# A nanobody against an ATP synthase delta/epsilon subunit domain

The starting design was a 113-residue nanobody, modelled against a bacterial protein containing the N-terminal domain of the ATP synthase F1 delta/epsilon subunit. All structures and binding outcomes here are computational predictions, and none comes from an experiment.

Target sequence: MKEFSLTVSSPDGNIFSGKAVFLSLRGADGDLAVLADHAPFVTSVQPCICCFELQDGTEKALRIGGGLLTVAKNNVTLLSSSCTEEKTE

Starting nanobody sequence: DVQLQASGGGSVQAGGSLRLSCVASQNILRTGANGWYRQVPGSQRERVALIMTNGTYYAGSVEGRFTISRDNAKNSIYLQMNNLKPEDSAVYYCRALGGSLYWGQGTQVTVSS

Predicted structure:
Amino acid sequence: MKEFSLTVSSPDGNIFSGKAVFLSLRGADGDLAVLADHAPFVTSVQPCICCFELQDGTEKALRIGGGLLTVAKNNVTLLSSSCTEEKTE
Amino acid sequence: DVQLQASGGGSVQAGGSLRLSCVASQNILRTGANGWYRQVPGSQRERVALIMTNGTYYAGSVEGRFTISRDNAKNSIYLQMNNLKPEDSAVYYCRALGGSLYWGQGTQVTVSS
């Protein structure tokens, strides 16, 4: 699958920086997903479990607080008030 | 305790159809990115289909053949699988992703050529 750049940050620092093929989370208007070449947009993020997937099939899950998701030209930035790892199994 | 019960698997010949069902013991499928994953032994689980507030997602390999749906009154999601191919053979799992992450038990799908 085509990749996009993903950065996940909190006040405590950078949580993830790398390439992903899929991201899902809860935006202002409900749950949504982002793939490569998604149209540009910005949304506030509600507290939720954010899941993203790497090219090798690895899935990662983060319990996030509120924040901001920015999507533009295959650059995706998630800023969140808090991030903790969640089990995917 | 929250439980997800998946059913509807079985054996079919290529070109056949199956419908998977996933029933939640509580009202947890109205929100979140909920749906179906599949796994072949020795591989990681792969995302097949999701249903979310703002739309649906399908893996490229199943788009046009599979349809996910939700019945909120029955706390259920479904996967209609048409034109099945041998490469669709896997254990299918439902997953709810609301306030927490929950996995159902798998249901085997076997497609013979």
């Amino acid at each position: 699958m085509k990749e996009f750049s993903l950065t996940v940050s909190s006040p405590d620092g950078n949580i993830f920086s790398g390439k992903a093929v899929f991201l899902s989370l809860r935006g202002a208007d409900g749950d949504l997903a982002v793939l490569a070449d998604h149209a540009p947009f910005v949304t506030s993020v509600q507290p939720c479990i954010c899941c993203f997937e790497l090219q090798d099939g690895t899935e990662k899950a983060l319990r996030i607080g509120g924040g901001l998701l920015t999507v533009a030209k295959n650059n995706v930035t998630l800023l969140s008030s808090s991030c903790t790892e969640e089990k995917t199994e | 305790d929250v439980q997800l019960q998946a059913s509807g698997g079985g054996s079919v010949q290529a070109g056949g159809s199956l419908r998977l069902s996933c029933v939640a013991s509580q009202n947890i499928l109205r929100t979140g990115a909920n749906g179906w994953y599949r796994q072949v032994p020795g591989s990681q689980r792969e995302r097949v289909a999701l249903i979310m507030t703002n739309g649906t997602y399908y893996a490229g390999s199943v788009e046009g053949r599979f349809t996910i749906s939700r019945d909120n009154a029955k706390n259920s999601i479904y996967l209609q699988m048409n034109n099945l191919k041998p490469e669709d053979s896997a254990v299918y799992y439902c997953r709810a992703l609301g306030g927490s992450l929950y996995w159902g038990q798998g249901t085997q799908v076997t497609v013979s050529s």

Residues are numbered sequentially along each chain, without an antibody numbering scheme.

The nanobody sat against the target's strands and neighbouring loops. CDR1 and CDR2 gathered around target Asp31, which hydrogen-bonded to binder Gly32, Thr53 and Asn54, while binder Leu50 and Tyr57 rested on target Phe22. In CDR3, Leu97 covered target Ile49 and Cys51, and Arg95 formed a salt bridge with target Glu59. The framework contributed too: Arg47 paired with target Glu53 and Glu59, and Trp103 reached target Thr88 and Glu89.

## Round 1: G98T + L101M

G98T + L101M was predicted to make the nanobody bind far worse than the starting design. In CDR3, Gly98 had made no lasting target contact, and Leu101 had only grazed target Ile49, Lys87 and Thr88. The variant could not be placed reliably on the target, so there were no new contacts to explain the loss or assign it to either mutation.

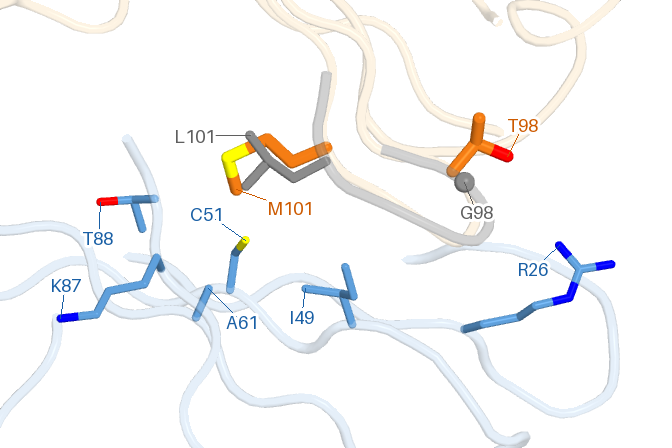
G98T + L101M near target Arg26, Ile49 and Thr88, with old side chains gray, new ones orange and target residues blue. Throughout, dashed lines are the polar contacts of just the one model drawn; some don't hold up in repeat predictions, and the text doesn't count them.

## Round 2: A33T

The A33T variant's predicted affinity increased over the starting design. Like the alanine, this CDR1 threonine only brushed target Ser24 and Asp31, but binder Gly98 gained a backbone-to-backbone hydrogen bond with target Ile49. The slightly larger side chain may have helped the loops settle, though its own contacts did not explain the gain. This became the best design so far.

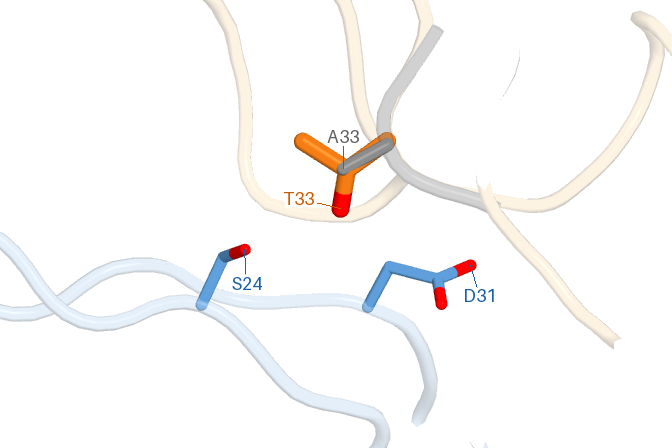
A33T beside target Ser24 and Asp31.

## Round 3: T53H

T53H was a large predicted setback. In CDR2, Thr53 had rested against target Gly30 and hydrogen-bonded to target Asp31, whereas histidine held no stable contact. Its ring was probably too bulky for this close approach to the target's backbone. Threonine stayed.

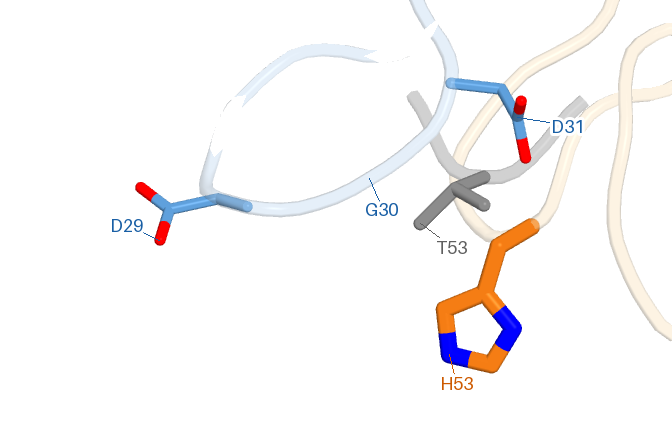
T53H near target Asp29, Gly30 and Asp31.

## Round 4: M52L

With M52L in place, the target was predicted to be engaged about as well as by the best design so far. CDR2 Met52 had spanned target Asp31, Leu32 and Ala33, and the shorter leucine reached only Asp31 and Leu32. Both side chains are hydrophobic, and the extra reach seemed dispensable. The mutation was not adopted in this round.

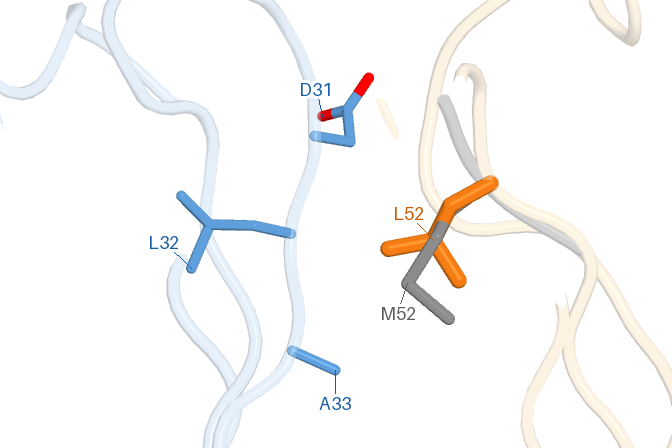
M52L against target Asp31, Leu32 and Ala33.

## Round 5: G99D + L101M

The computed verdict on G99D + L101M was an improved binder. Asp99 kept the glycine's backbone hydrogen bond to target Arg63 and added a salt bridge with target Arg26. Met101 settled against target Ile49 and Thr88, which leucine had only skimmed. Charge pairing and a flexible hydrophobic side chain could each have helped, but their effects were not separated. Both CDR3 mutations joined Thr33 in the best design so far.

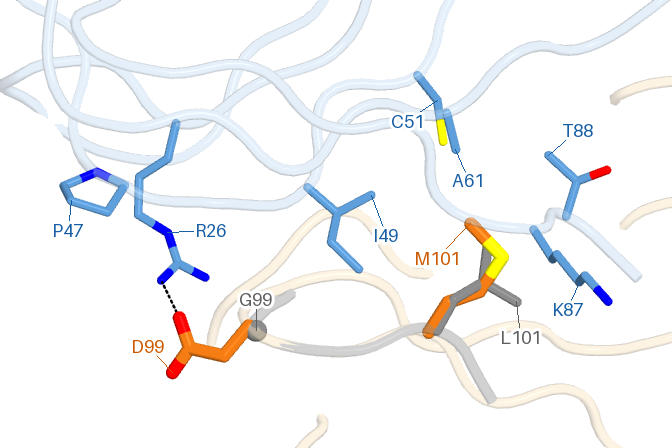
G99D + L101M among target Arg26, Ile49 and Thr88.

## Round 6: Y57L + R95E

Y57L + R95E made predicted binding far worse. CDR2 Tyr57 had leaned on target Leu35, and CDR3 Arg95 had formed a salt bridge with target Glu59. The variant had no dependable binding geometry. Putting a negative charge opposite Glu59 plausibly caused repulsion, although losing the aromatic ring could also have mattered. Neither mutation was kept.

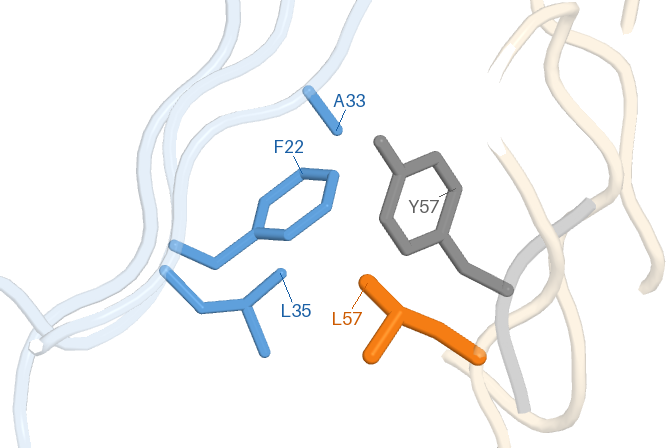
Y57L near target Phe22, Ala33 and Leu35.

## Round 7: L97A + D99T

Predicted affinity was roughly maintained in the L97A + D99T variant. Ala97 still touched target Ile49 but lost the leucine's contact with Cys51. Thr99 kept the backbone hydrogen bond to target Arg63 and gave up the Arg26 salt bridge. In the framework, Tyr37 gained a hydrogen bond to target Glu59, and Gln44 switched from the backbone of target Thr58 to that of Asp56. These shifts may have compensated, and the salt bridge appeared not to be essential. The best design so far was unchanged.

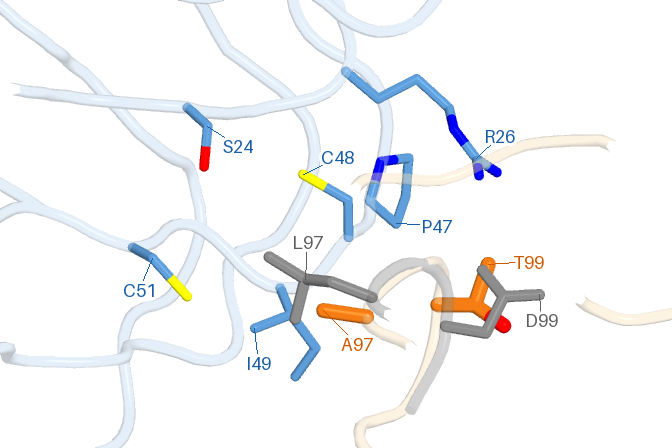
L97A + D99T near target Arg26, Ile49 and Cys51.

## Round 8: M52R + M101I

M52R + M101I amounted to a major setback in predicted binding. Both new side chains kept their predecessors' partners: target Asp31, Leu32 and Ala33 for Arg52, and target Ile49 and Thr88 for Ile101. However, CDR3 lost the Gly98 backbone bond to target Ile49 and the Asp99 salt bridge to target Arg26. A charge on a partly hydrophobic patch, or a stiffer branched residue in CDR3, may have disturbed the fit. Both mutations were dropped.

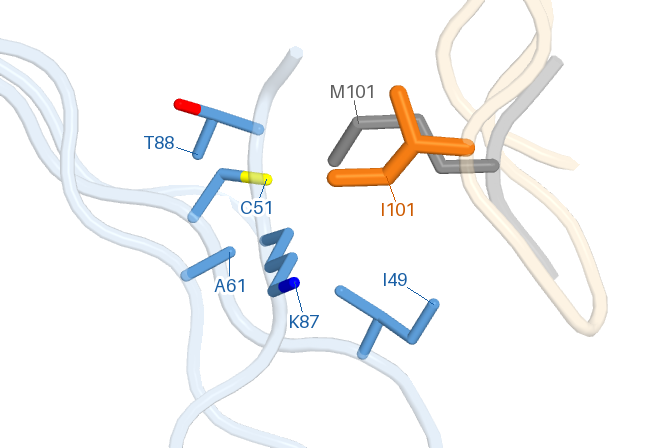
M101I beside target Ile49, Lys87 and Thr88.

## Round 9: G98T

With G98T alone, modelled engagement roughly matched the best design so far. Thr98 lost the glycine's backbone bond to target Ile49 and only grazed target Arg26. Binder Leu97 let go of target Cys51, and hydrogen bonding to target Asp31 passed from binder Gly32 to Thr33. Notably, this variant contained both mutations from round 1, now alongside Thr33 and Asp99, so their effect apparently depended on the surrounding sequence. Gly98 was retained.

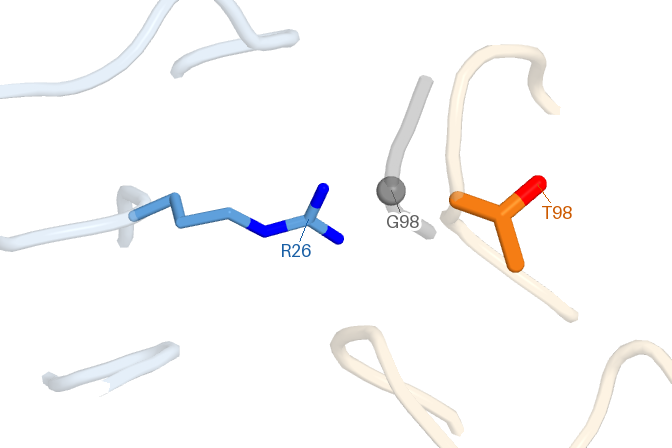
G98T beside target Arg26.

## Round 10: T33A + L97F

The prediction for T33A + L97F was an impaired binder. Returning to alanine loosened the contact that Thr33 by now made with target Ser24, while Phe97 covered target Ile49 and Cys51 as leucine had. Hydrogen bonds appeared elsewhere, including from binder Thr31 to target Arg26, but the Gly98 backbone bond and Asp99 salt bridge disappeared. Undoing round 2 probably contributed, and the larger ring may have crowded CDR3. The pair was discarded.

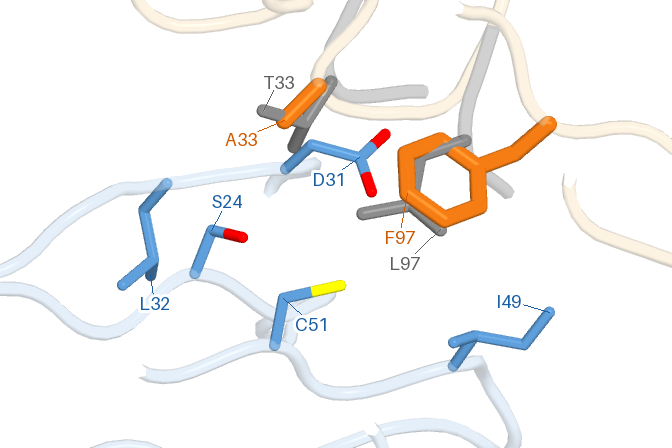
T33A + L97F near target Ser24, Asp31, Ile49 and Cys51.

## Round 11: L97Y + G98S

L97Y + G98S was expected to make the nanobody bind much more weakly. Tyr97 kept contact with target Cys51 and hydrogen-bonded to target Glu59, but left Ile49. Ser98 held no lasting contact, so the backbone bond to Ile49 went too, as did the Asp99 salt bridge. Since threonine had been tolerated at position 98, the bulky tyrosine was the likelier cause, though it was not tested alone. Neither was carried forward.

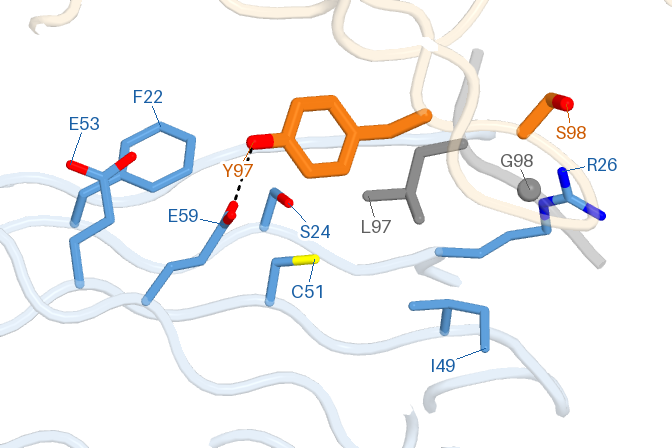
L97Y + G98S near target Ile49, Cys51 and Glu59.

## Round 12: G32S + L97G

The G32S + L97G variant's computed affinity fell sharply. In CDR1, Ser32 lost the glycine's backbone hydrogen bond to target Asp31. Gly97 left target Ile49 and Cys51 and ended up faintly touching Asp31, suggesting that the binder had shifted. Binder Trp103 also lost its hydrogen bond to target Thr88. Removing the hydrophobic side chain may have unseated CDR3, but the CDR1 change could share the blame. Both were rejected.

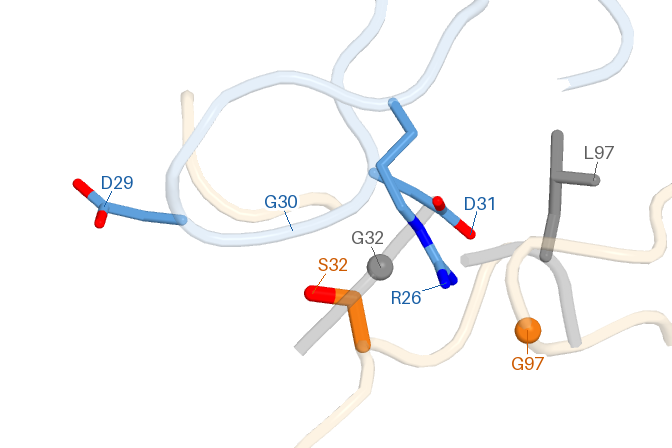
G32S + L97G near target Arg26, Gly30 and Asp31, with the old binder laid onto the new pose.

## Round 13: T33I + M52L + T53S

T33I + M52L + T53S was a predicted improvement. Ile33 extended the threonine's contact with target Ser24 to Leu25 and Asp31. Leu52 again touched target Asp31 and Leu32, while Ser53 gave up the contact with target Gly30. Binder Leu97 lost target Cys51, and Gly98 lost its backbone bond.

Because M52L alone had been neutral, fuller hydrophobic packing by Ile33 was an attractive explanation, though unproven. Serine's acceptability also suggested that the trouble with His53 had been bulk more than lost contacts. All three mutations entered the best design so far.

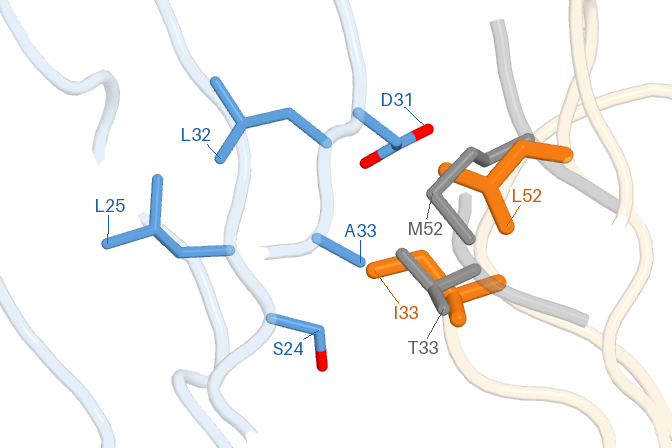
T33I and M52L against target Ser24, Leu25, Asp31 and Leu32.

## Round 14: Y57N + L97S + S100A

With Y57N + L97S + S100A in place, the target was predicted to be engaged less well. Tyr57 had rested on target Ala33 and Leu35, but asparagine merely brushed Phe22 and Leu35. Ser97 loosened the leucine's hold on target Ile49, while position 100 remained marginal, near target Ile49 and Arg63. Small polar residues probably covered these hydrophobic surfaces poorly, despite the return of the Gly98 backbone bond. None was kept.

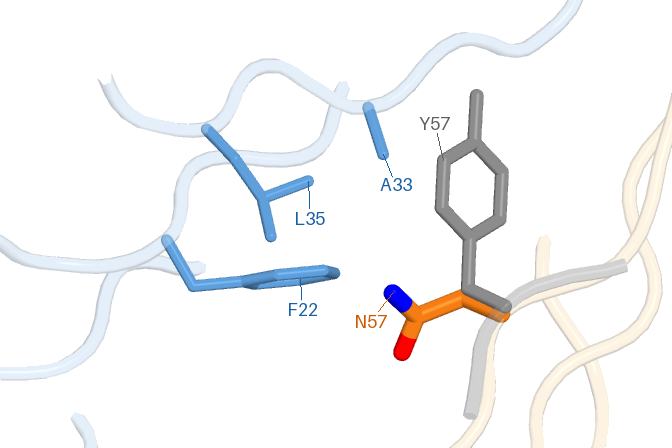
Y57N near target Phe22, Ala33 and Leu35.

## Round 15: G32Q + I33F

G32Q + I33F was judged a weaker binder in the model. Gln32 lay against target Asp31 but lost the glycine's backbone hydrogen bond. Phe33 touched target Ser24, Leu25 and Asp31, just as isoleucine had, and binder Leu52 and Ser53 actually gained contacts. The lost bond or crowding in CDR1 may have outweighed those gains. Gly32 and Ile33 stayed.

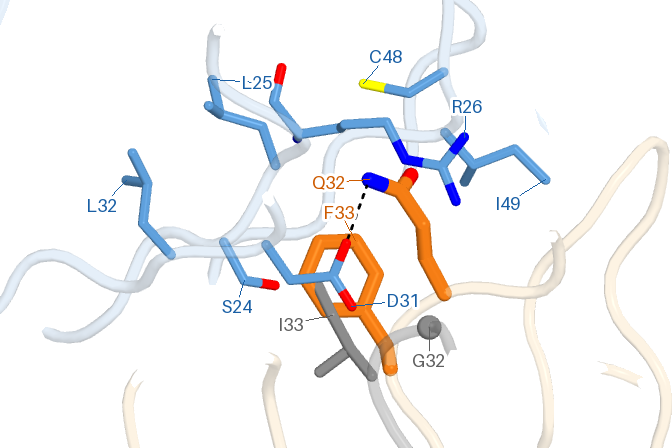
G32Q + I33F beside target Ser24, Leu25 and Asp31.

## Round 16: G32Y + Y57V + M101H

G32Y + Y57V + M101H made the nanobody bind far worse in the prediction. Tyr32 lost the backbone bond to target Asp31, and neighbouring Ile33 came away from target Ser24 and Leu25. Val57 kept target Leu35 but lost Ala33. His101 retained target Ile49, traded Thr88 for Glu86 and hydrogen-bonded to the backbone of target Lys87. A displaced CDR1 was one plausible cause among the simultaneous changes, none of which was adopted.

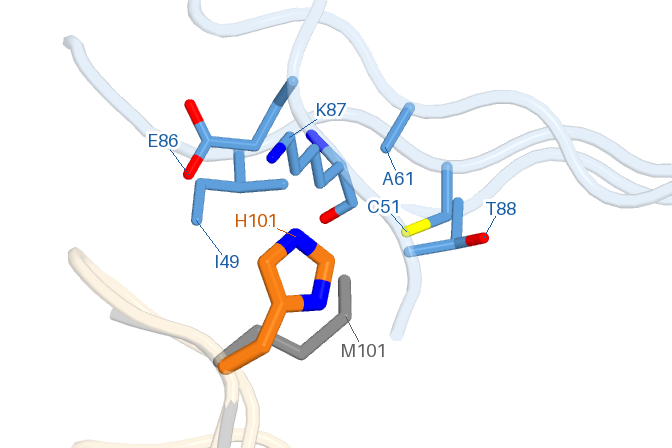
M101H among target Ile49, Glu86, Lys87 and Thr88.

## Round 17: L50M + Y57G

The L50M + Y57G variant's predicted affinity decreased. Met50 rested on target Phe22 as leucine had, whereas Gly57 had no side chain to replace the tyrosine's contacts with target Ala33 and Leu35. Uncovering that hydrophobic patch was the likelier cost, although the two CDR2 mutations were not separated. Neither was retained.

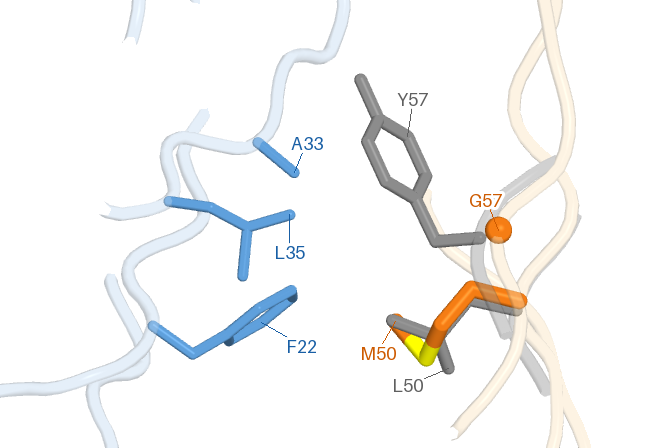
L50M + Y57G near target Phe22, Ala33 and Leu35.

## The final design

The best design overall came from round 13 and differed from the start by A33I + M52L + T53S + G99D + L101M. It was predicted to bind far better than the starting nanobody, with a confidently modelled interface.

Final sequence: DVQLQASGGGSVQAGGSLRLSCVASQNILRTGINGWYRQVPGSQRERVALILSNGTYYAGSVEGRFTISRDNAKNSIYLQMNNLKPEDSAVYYCRALGDSMYWGQGTQVTVSS

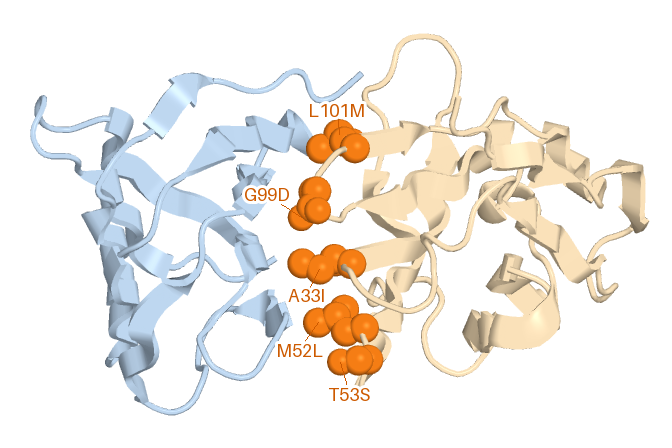
The final complex, with the target pale blue, the binder pale orange and side chains that differ from the start as orange spheres.

## What this target wants from a binder

Around target Asp31, the predictions favored binder Gly32 for its backbone hydrogen bond, a medium-sized branched residue such as Ile33 against target Ser24 and Leu25, leucine or methionine at 52, and a small serine or threonine at 53. Nearby, they favored binder Leu50 on target Phe22 and Tyr57 over target Ala33 and Leu35.

In CDR3, they favored Leu97 and Met101 around target Ile49, with Arg95 facing target Glu59. Asp99 arrived in an improved design, but its backbone bond to target Arg63 was more consistent than its Arg26 salt bridge, which was absent from the final model. Framework Tyr37, Gln44, Arg47 and Trp103 completed the interface and were never varied.

The predictions argued against histidine at binder position 53. Variants that replaced Gly32 or Tyr57, put arginine at 52, reversed the charge at 95, or placed an aromatic residue, serine or glycine at 97 also fared worse, though always with other mutations present. Overall, the predictions favored snug, moderately sized hydrophobic side chains that left the interface's polar contacts undisturbed.